Target, a YD repeat-containing protein from Thiothrix: MAISKAVQRGTLIYIYDQNGEAVTSISAPSRLPTDGLKAYNAQSISVQKGALLYNYDKQGRQTGITPMGQQH

Starting antibody Fv, with heavy and light chains each numbered sequentially: VH: QVQLVQSGAEVKKPGASVKVSCKASGYTSPADSNNWVRQAPGQGLEWMGWIIPNNGDTNYAQKVQGRVTMTADTSTSTAYMDLRSLRSDDTAVYYCAREVVLPYDNPTIMIDVWGQGTTVTVSS VL: DIVMTQTPLSLSVTPGQPASISCKSSQSLVDINGYDLLYWYLQKPGQPPQLLIYEASNRFSGVPDRFSGSGSGTDFTLKISRVEAEDVGIYYCMQLVDLPYTFGQGTKVEIK

Modelled complex:
């Protein structure tokens, strides 16, 4: 499975597979205007929370944290 | 067509625990989340929290944080809400409700299907 | 927490007449994509809530077109163009923009 799309609506980010099916969601409560979904590719999703970028795999499991400016 | 069927009514003493089940039948998606909402007699609706069954992530309302545990069994399409240290003001109807995202090209969110409700009465 | 304030809290309507319910939020309900995450529910006596309007103005499947939603930002309105006996119950607005999710106090609609 590869990520074809990730979209944030409200407090959740929805992850779609290459068949266009929503296959998981991840929590993304946002308190700052800059918080939320920032990027994705076929394998990962990046979510800003403050000054940090939280990375998730296609199953929605957190894989790491990087400083802003080291994306992808 | 999705239906959410909840477990039956419960009568409890203060200090006890209650576990309410919510079974989904029909089509479900791994991206769905399950919300729990309660309603005290003659009162409005109060959100308690949600669980994302596919990965087990939860968020709880602050008023019940520490007393509630929400779990899900994806093999049976059943979500559970366990409320501990019950007080008389926990007397309410407890609803589970499904939060979904609609079609790929214009994603739209909603809480569209609700269970029938489970009455929990806490009395001495 | 986002406070949702409904007015009126009770409404007695002659059958066939219009009804209007206001919902005001303490904060904007516009999400990061520009959508108003405001929802209207009807709870008929003895039943769970049922969805009427999603994202401020869209009727849910099967909801009669006498129900319409409008508004944006912090001010929203549900209108029933001609109230019928089956419309009796308590109407709630709800927001999905931030946790905890919150509801208005409810508006009880009765037939005279």
């Amino acid at each position: 499975m590869a990520i074809s799309k990730a979209v944030q609506r409200g407090t959740l980010i929805y992850i779609y597979d290459q068949n266009g099916e929503a296959v998981t969601s991840i929590s993304a409560p946002s308190r700052l205007p800059t918080d939320g979904l920032k990027a994705y590719n076929a394998q990962s999703i990046s979510v800003q929370k403050g000054a940090l970028l939280y990375n998730y795999d296609k199953q929605g499991r957190q894989t790491g944290i990087t400083p802003m400016g080291q994306q992808h | 067509q999705v239906q959410l069927v909840q477990s039956g009514a419960e009568v409890k003493k203060p200090g006890a625990s209650v576990k309410v089940s919510c079974k989904a039948s029909g089509y479900t998606s791994p991206a769905d989340s399950n919300n729990w909402v309660r309603q005290a007699p003659g009162q409005g609706l109060e959100w308690m929290g949600w669980i994302i069954p596919n990965n087990g992530d939860t968020n709880y309302a602050q008023k019940v944080q520490g007393r509630v545990t929400m779990t899900a069994d994806t093999s049976t399409s059943t979500a559970y809400m366990d409320l501990r240290s019950l007080r008389s003001d926990d007397t309410a109807v407890y609803y589970c409700a499904r939060e979904v995202v609609l079609p790929y090209d214009n994603p739209t969110i909603m809480i569209d299907v609700w269970g029938q409700g489970t009455t929990v009465t806490v009395s001495s | 927490d986002i406070v949702m304030t409904q007015t009126p809290l009770s409404l007695s309507v002659t059958p066939g007449q219009p009804a209007s319910i206001s919902c005001k939020s303490s904060q904007s309900l516009v999400d990061i994509n520009g959508y108003d995450l405001l929802y209207w529910y009807l709870q008929k006596p003895g039943q769970p809530p049922q969805l009427l309007i999603y994202e401020a103005s869209n009727r849910f499947s099967g909801v009669p077109d006498r129900f319409s939603g409008s508004g944006s930002g912090t001010d929203f309105t549900l209108k029933i163009s001609r109230v019928e006996a089956e419309d009796v119950g308590i109407y709630y607005c709800m927001q999905l923009v931030d946790l905890p999710y919150t509801f208005g106090q409810g508006t009880k609609v009765e037939i005279k």

Every structure and outcome here comes from computation, and no binding has been measured.

## Variant 1

Q: Heavy Tyr104 lies against target Lys5, Tyr16 and Gly20 and hydrogen-bonds to Lys5 through its backbone, while heavy Asp105 grazes Lys5. How does heavy Y104F + D105G compare with the starting design?

A: The two are level by the score, so the start remains the working design. Neither new residue keeps a steady contact. Light Asp98 gains a hydrogen bond to target Ser30 and light Tyr101 packs against target Thr11, which may offset the loss.

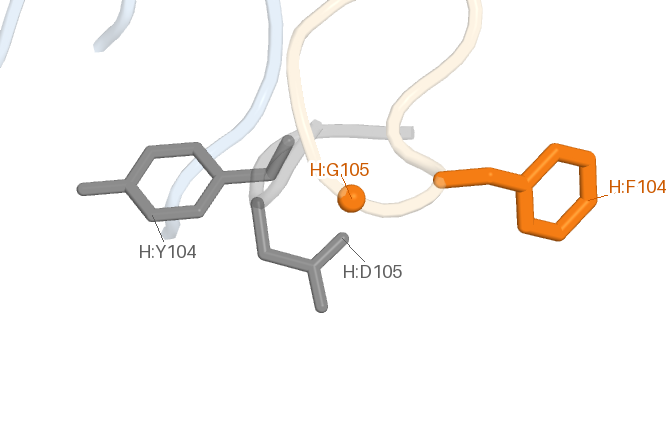
Heavy Y104F + D105G, with old side chains gray and new ones orange; target residues, blue in other close-ups, are too distant to be drawn. The close-ups each come from a single predicted structure, whose polar contacts are dashed; the description keeps to bonds found in a majority of the models.

## Variant 2

Q: Heavy Asn54 in CDR-H2 hydrogen-bonds to target Thr24, and heavy Glu99 in CDR-H3 brushes target Leu12 and Tyr14. What follows from heavy N54S + E99Q?

A: This variant is superior by the score and becomes the working design. Ser54 keeps the Thr24 bond, Gln99 bonds to Tyr14, and light Leu37 and Tyr101 pack against target Arg9 and Thr11, respectively. A neutral amide may suit the greasy surroundings of Leu12 better than a charge, though neither replacement is tested alone.

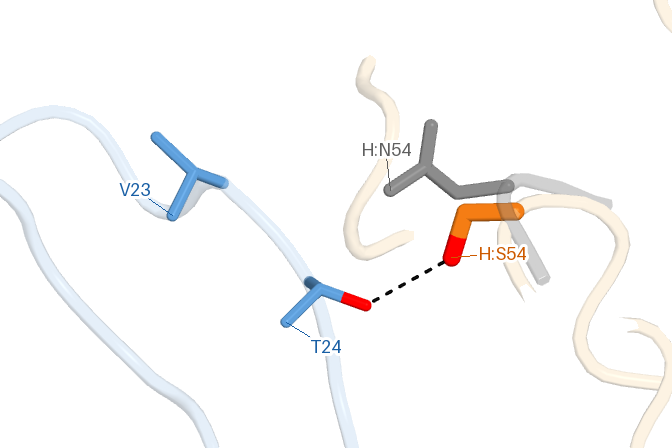
Heavy N54S with target Val23 and Thr24.

## Variant 3

Q: Heavy Ile52 rests on target Leu12, and heavy Tyr104 on target Lys5, Tyr16 and Gly20. How does heavy I52F + Y104R fare?

A: It is far inferior by the score, and the complex cannot be modelled with confidence. With no reliable contacts to read, crowding by Phe52 and repulsion between Arg104 and Lys5 are only guesses.

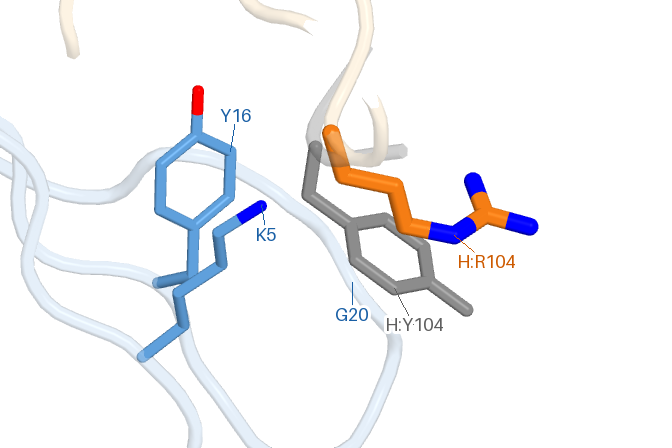
Heavy Y104R with target Lys5, Tyr16 and Gly20.

## Variant 4

Q: Light Asn33 skims target Val7, Gln8 and Arg9, and light Glu55 forms a salt bridge with Arg9. What does light N33Q + E55G do?

A: By the score it is about even, and the working design stays. The longer Gln33 packs against Val7 and Arg9, while Gly55 loses the bridge and light Leu37 leaves Arg9. Either the new packing compensates or the bridge contributes little.

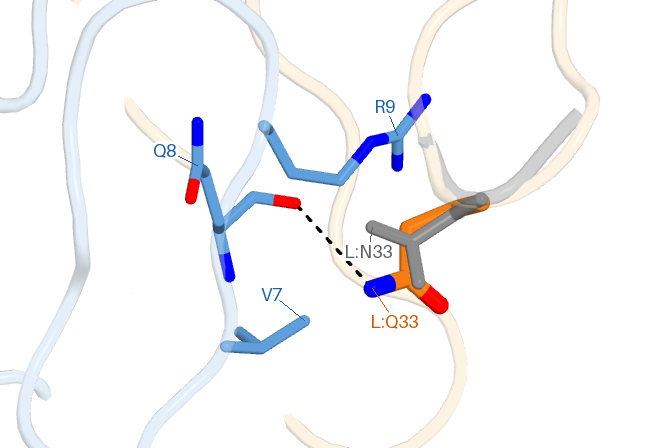
Light N33Q with target Val7, Gln8 and Arg9.

## Variant 5

Q: Heavy Ala31 sits against target Ala22 and Thr24, with a backbone hydrogen bond to Ser25. Heavy Ile109 contacts target Arg9 and Tyr14. Where does heavy A31G + I109T stand?

A: It roughly ties by the score and is not kept. Gly31 retains only the backbone bond, and heavy Ser29 loses its bond to Ala22. Thr109 preserves the packing and takes over the Tyr14 hydrogen bond from heavy Gln99. Gains and losses may cancel.

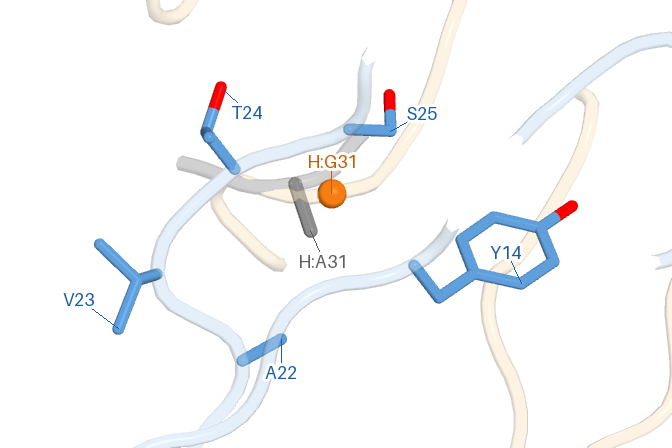
Heavy A31G with target Tyr14 and Ala22 through Ser25.

## Variant 6

Q: Heavy Val100 only grazes target Tyr14, while light Tyr101 in CDR-L3 both packs against target Thr11 and hydrogen-bonds to it. What comes of heavy V100I + light Y101L?

A: The variant is inferior by the score. Ile100 remains peripheral, and Leu101 makes no steady contact. The likely cost is at light 101, since leucine has neither tyrosine's reach nor its hydroxyl.

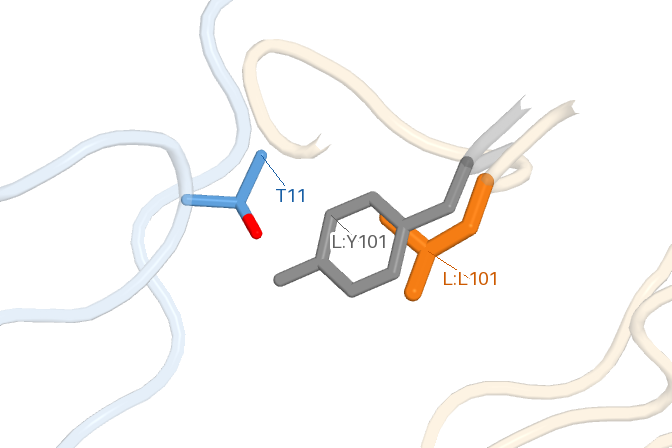
Light Y101L with target Thr11.

## Variant 7

Q: Light Asp31 forms a salt bridge with target Arg9, and light Tyr101 holds target Thr11. How does light D31K + Y101D compare?

A: By the score, it is inferior. Lys31 merely brushes target Ser30, Asp101 loses Thr11, and light Leu37 and Glu55 both leave Arg9. A positive charge near the arginine and a short side chain at 101 could each contribute.

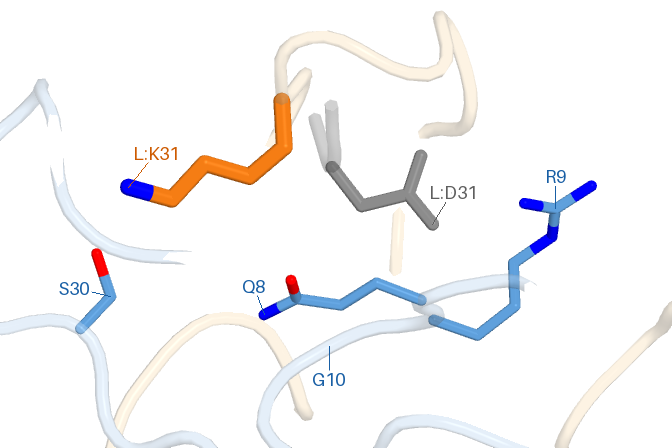
Light D31K with target Gln8, Arg9, Gly10 and Ser30.

## Variant 8

Q: Heavy Ser29 hydrogen-bonds to the backbone of target Ala22, and light Leu99 leans on target Thr11. What is the effect of heavy S29I + light L99F?

A: The result is far inferior by the score. Ile29 has no hydroxyl to make that bond, while Phe99 still meets Thr11. New hydrogen bonds appear elsewhere, but those from heavy Asn59 to target Ser27 and heavy Gln99 to target Tyr14 vanish. The added bulk may shift the fit.

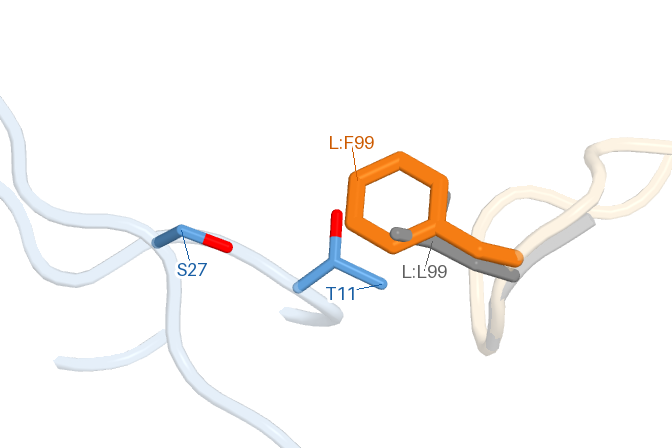
Light L99F with target Thr11 and Ser27.

## Variant 9

Q: Light Asn33 skims target Val7 through Arg9, light Leu37 packs against Arg9, and light Tyr101 holds target Thr11. How does light N33T + L37F + Y101K perform?

A: It proves far inferior by the score. Thr33 and Phe37 both contact Arg9, and Phe37 reaches target Gly10, but Lys101 loses Thr11. Both salt bridges to Arg9 disappear, as does heavy Asn59's bond to target Ser27. The extra packing apparently cannot make up for so many polar contacts.

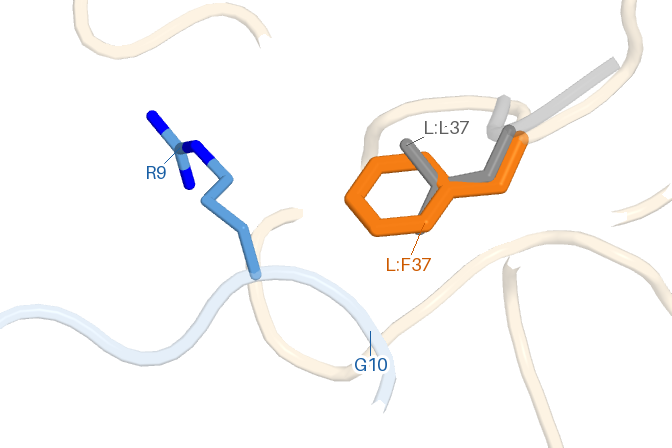
Light L37F with target Arg9 and Gly10.

## Variant 10

Q: Light Asp98 hydrogen-bonds to target Ser30, close to where light Tyr101 meets target Thr11. What happens with light D98N + Y101K?

A: This pair is inferior by the score. Asn98 bonds to the Ser30 backbone, but Lys101 finds no steady partner, and heavy Asn59 again loses target Ser27. Leucine, aspartate and lysine at light 101 all give up Thr11, pointing to the tyrosine's importance, although each comes with other replacements.

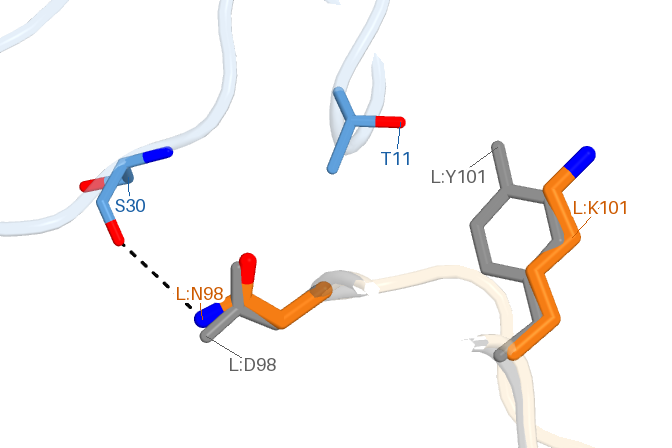
Light D98N + Y101K with target Thr11 and Ser30.

## Variant 11

Q: Heavy Pro30 lightly touches target Ala22 through Thr24, and light Asp31 pairs with target Arg9. How does heavy P30Y + light D31Q turn out?

A: The score marks it as inferior. Tyr30 adds no real packing. Gln31 bonds to the backbone of target Gly10, while Arg9 loses both salt bridges and its contact with light Leu37. Removing the negative charge or the proline's rigidity could be responsible.

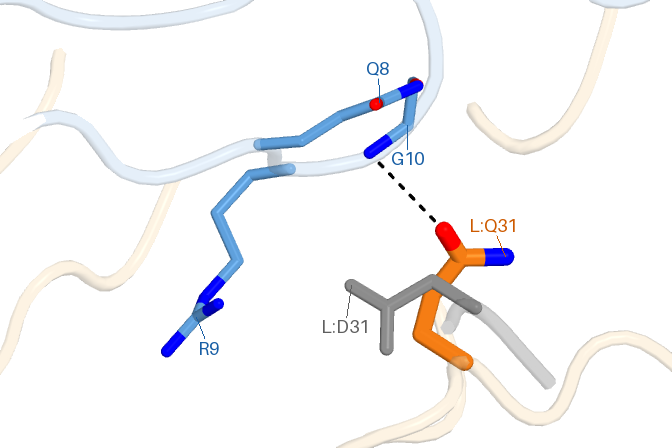
Light D31Q with target Gln8, Arg9 and Gly10.

## Variant 12

Q: Heavy Ile109 lies against target Arg9 and Tyr14, and light Asp31 bridges to Arg9. What does heavy I109T + light D31E bring?

A: Superior by the score, this becomes the working design. Thr109 keeps the packing and bonds to Tyr14, while heavy Gln99 shifts to target Leu12. Glu31 packs against target Gly10 and bonds to its backbone. Both Arg9 salt bridges go, so they seem dispensable here. Unlike Gln31, Glu31 keeps a negative charge near the arginine, which may help, but its effect is not isolated.

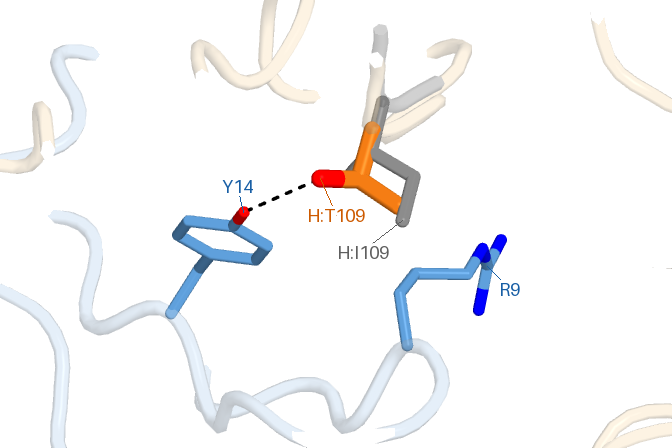
Heavy I109T with target Arg9 and Tyr14.

## Variant 13

Q: Light Tyr35 packs against target Arg9, and light Asp98 now only brushes target Thr11 and Ser30. Where does light Y35L + D98E land?

A: It is about level by the score, leaving the working design unchanged. Leu35 still contacts Arg9, and Glu98 just grazes Thr11. Light 35 may simply need nonpolar surface to set against the arginine.

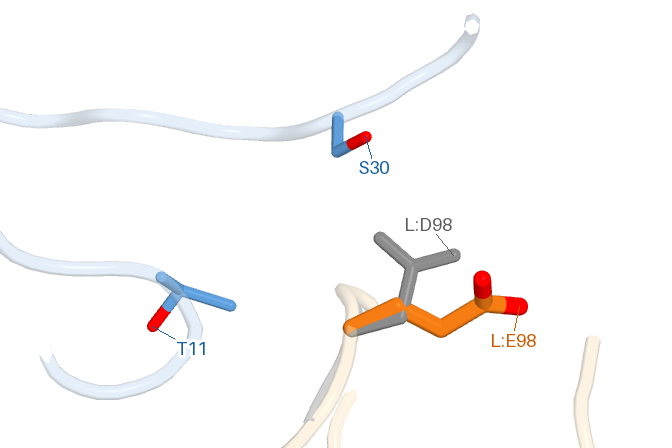
Light D98E with target Thr11 and Ser30.

## Variant 14

Q: Heavy Leu102 hydrogen-bonds through its backbone to target Tyr16, which heavy Pro103 grazes. Light Tyr35 rests on target Arg9. How does heavy L102I + P103G + light Y35F fare?

A: The variant is superior by the score, and all three replacements enter the working design. Ile102 has no steady contact, Gly103 takes over the Tyr16 bond, and Phe35 stays on Arg9. Heavy Tyr104 gains a bond to target Ser4, heavy Asp105 gains a backbone bond to target Lys5, and heavy Pro107 packs against Arg9. Glycine's flexibility may let CDR-H3 settle along the target strand, though the credit cannot be divided.

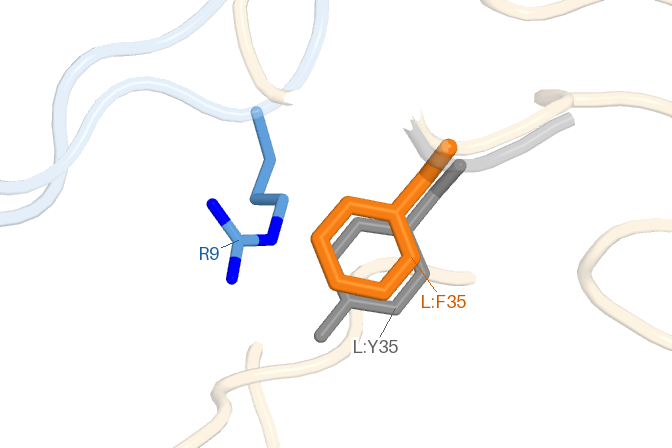
Light Y35F with target Arg9.

## Variant 15

Q: Heavy Ile52 now lightly touches target Leu12 and Ser25 through Ser27, and light Asn33 skims target Val7 through Arg9. What results from heavy I52Y + light N33W?

A: By the score it is far inferior. Trp33 contacts Arg9, and Tyr52 packs against target Thr24 and Ser25, bonding to the Ser25 backbone. However, heavy Ser54 and Asn55 lose their bonds to that strand, and heavy Trp50 leaves target Thr11. Together with variant 3, this suggests that a ring at heavy 52 displaces its neighbors.

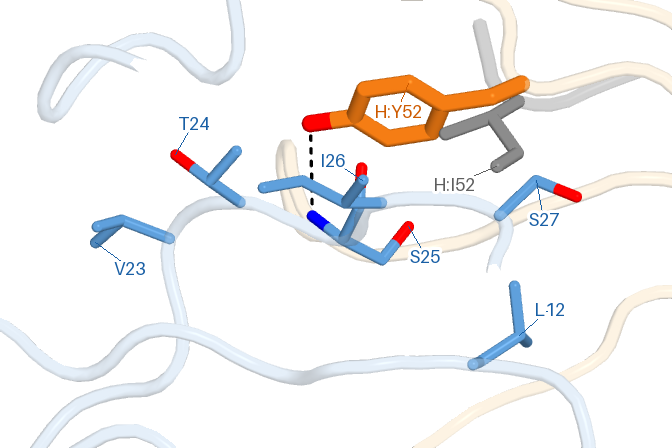
Heavy I52Y with target Leu12 and Val23 through Ser27.

## Variant 16

Q: Heavy Ser33 grazes target Leu12, and heavy Asp105 bonds through its backbone to target Lys5. What does heavy S33T + D105R do?

A: Little changes by the score, and the working design stands. Thr33 remains marginal, and Arg105 keeps the Lys5 bond. Because that bond uses the backbone, the side chain's charge probably matters little.

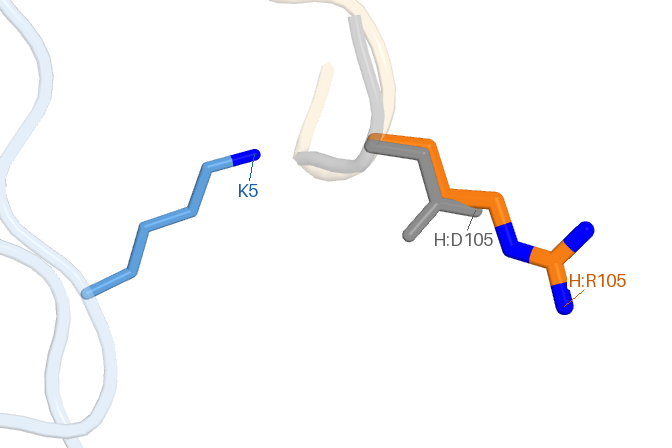
Heavy D105R with target Lys5.

## What the predictions favor

The best design comes from variant 14 and carries heavy N54S + E99Q + L102I + P103G + I109T and light D31E + Y35F. It is far superior to the start by the score, with a confidently predicted interface.

Final sequence: VH: QVQLVQSGAEVKKPGASVKVSCKASGYTSPADSNNWVRQAPGQGLEWMGWIIPSNGDTNYAQKVQGRVTMTADTSTSTAYMDLRSLRSDDTAVYYCARQVVIGYDNPTTMIDVWGQGTTVTVSS VL: DIVMTQTPLSLSVTPGQPASISCKSSQSLVEINGFDLLYWYLQKPGQPPQLLIYEASNRFSGVPDRFSGSGSGTDFTLKISRVEAEDVGIYYCMQLVDLPYTFGQGTKVEIK

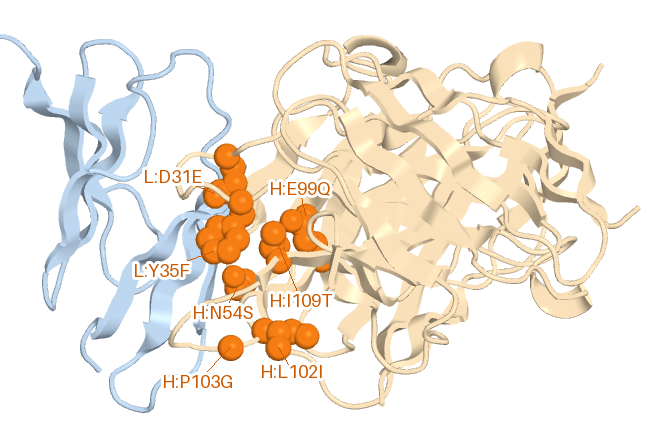
The final complex, with the target pale blue, the binder pale orange and side chains that differ from the start as orange spheres.

Along target Ala22 through Ser27, the predictions favor compact hydrogen-bonding side chains at heavy Ser29, Ser54, Asn55 and Asn59, with heavy Pro30, Ala31 and Trp50 supplying packing. In CDR-H3, they favor neutral Gln99 against target Leu12, Val101 and Thr109 against target Tyr14, and a loop whose backbone can bond to target Lys5, Arg9 and Tyr16. Heavy Tyr104 makes many contacts, though one variant loses them at no net cost.

Target Arg9 appears to suit nonpolar packing from heavy Pro107 and light Phe35, with acidic light Glu31 nearby and no salt bridge required. Target Thr11 appears to want light Leu99 and the ring and hydroxyl of light Tyr101.

The predictions argue against replacing light Tyr101, removing the negative charge at light 31, placing an aromatic at heavy 52, or enlarging heavy 29 and light 99 together. Each caution rests on combined replacements, so the blame on any one position is an inference.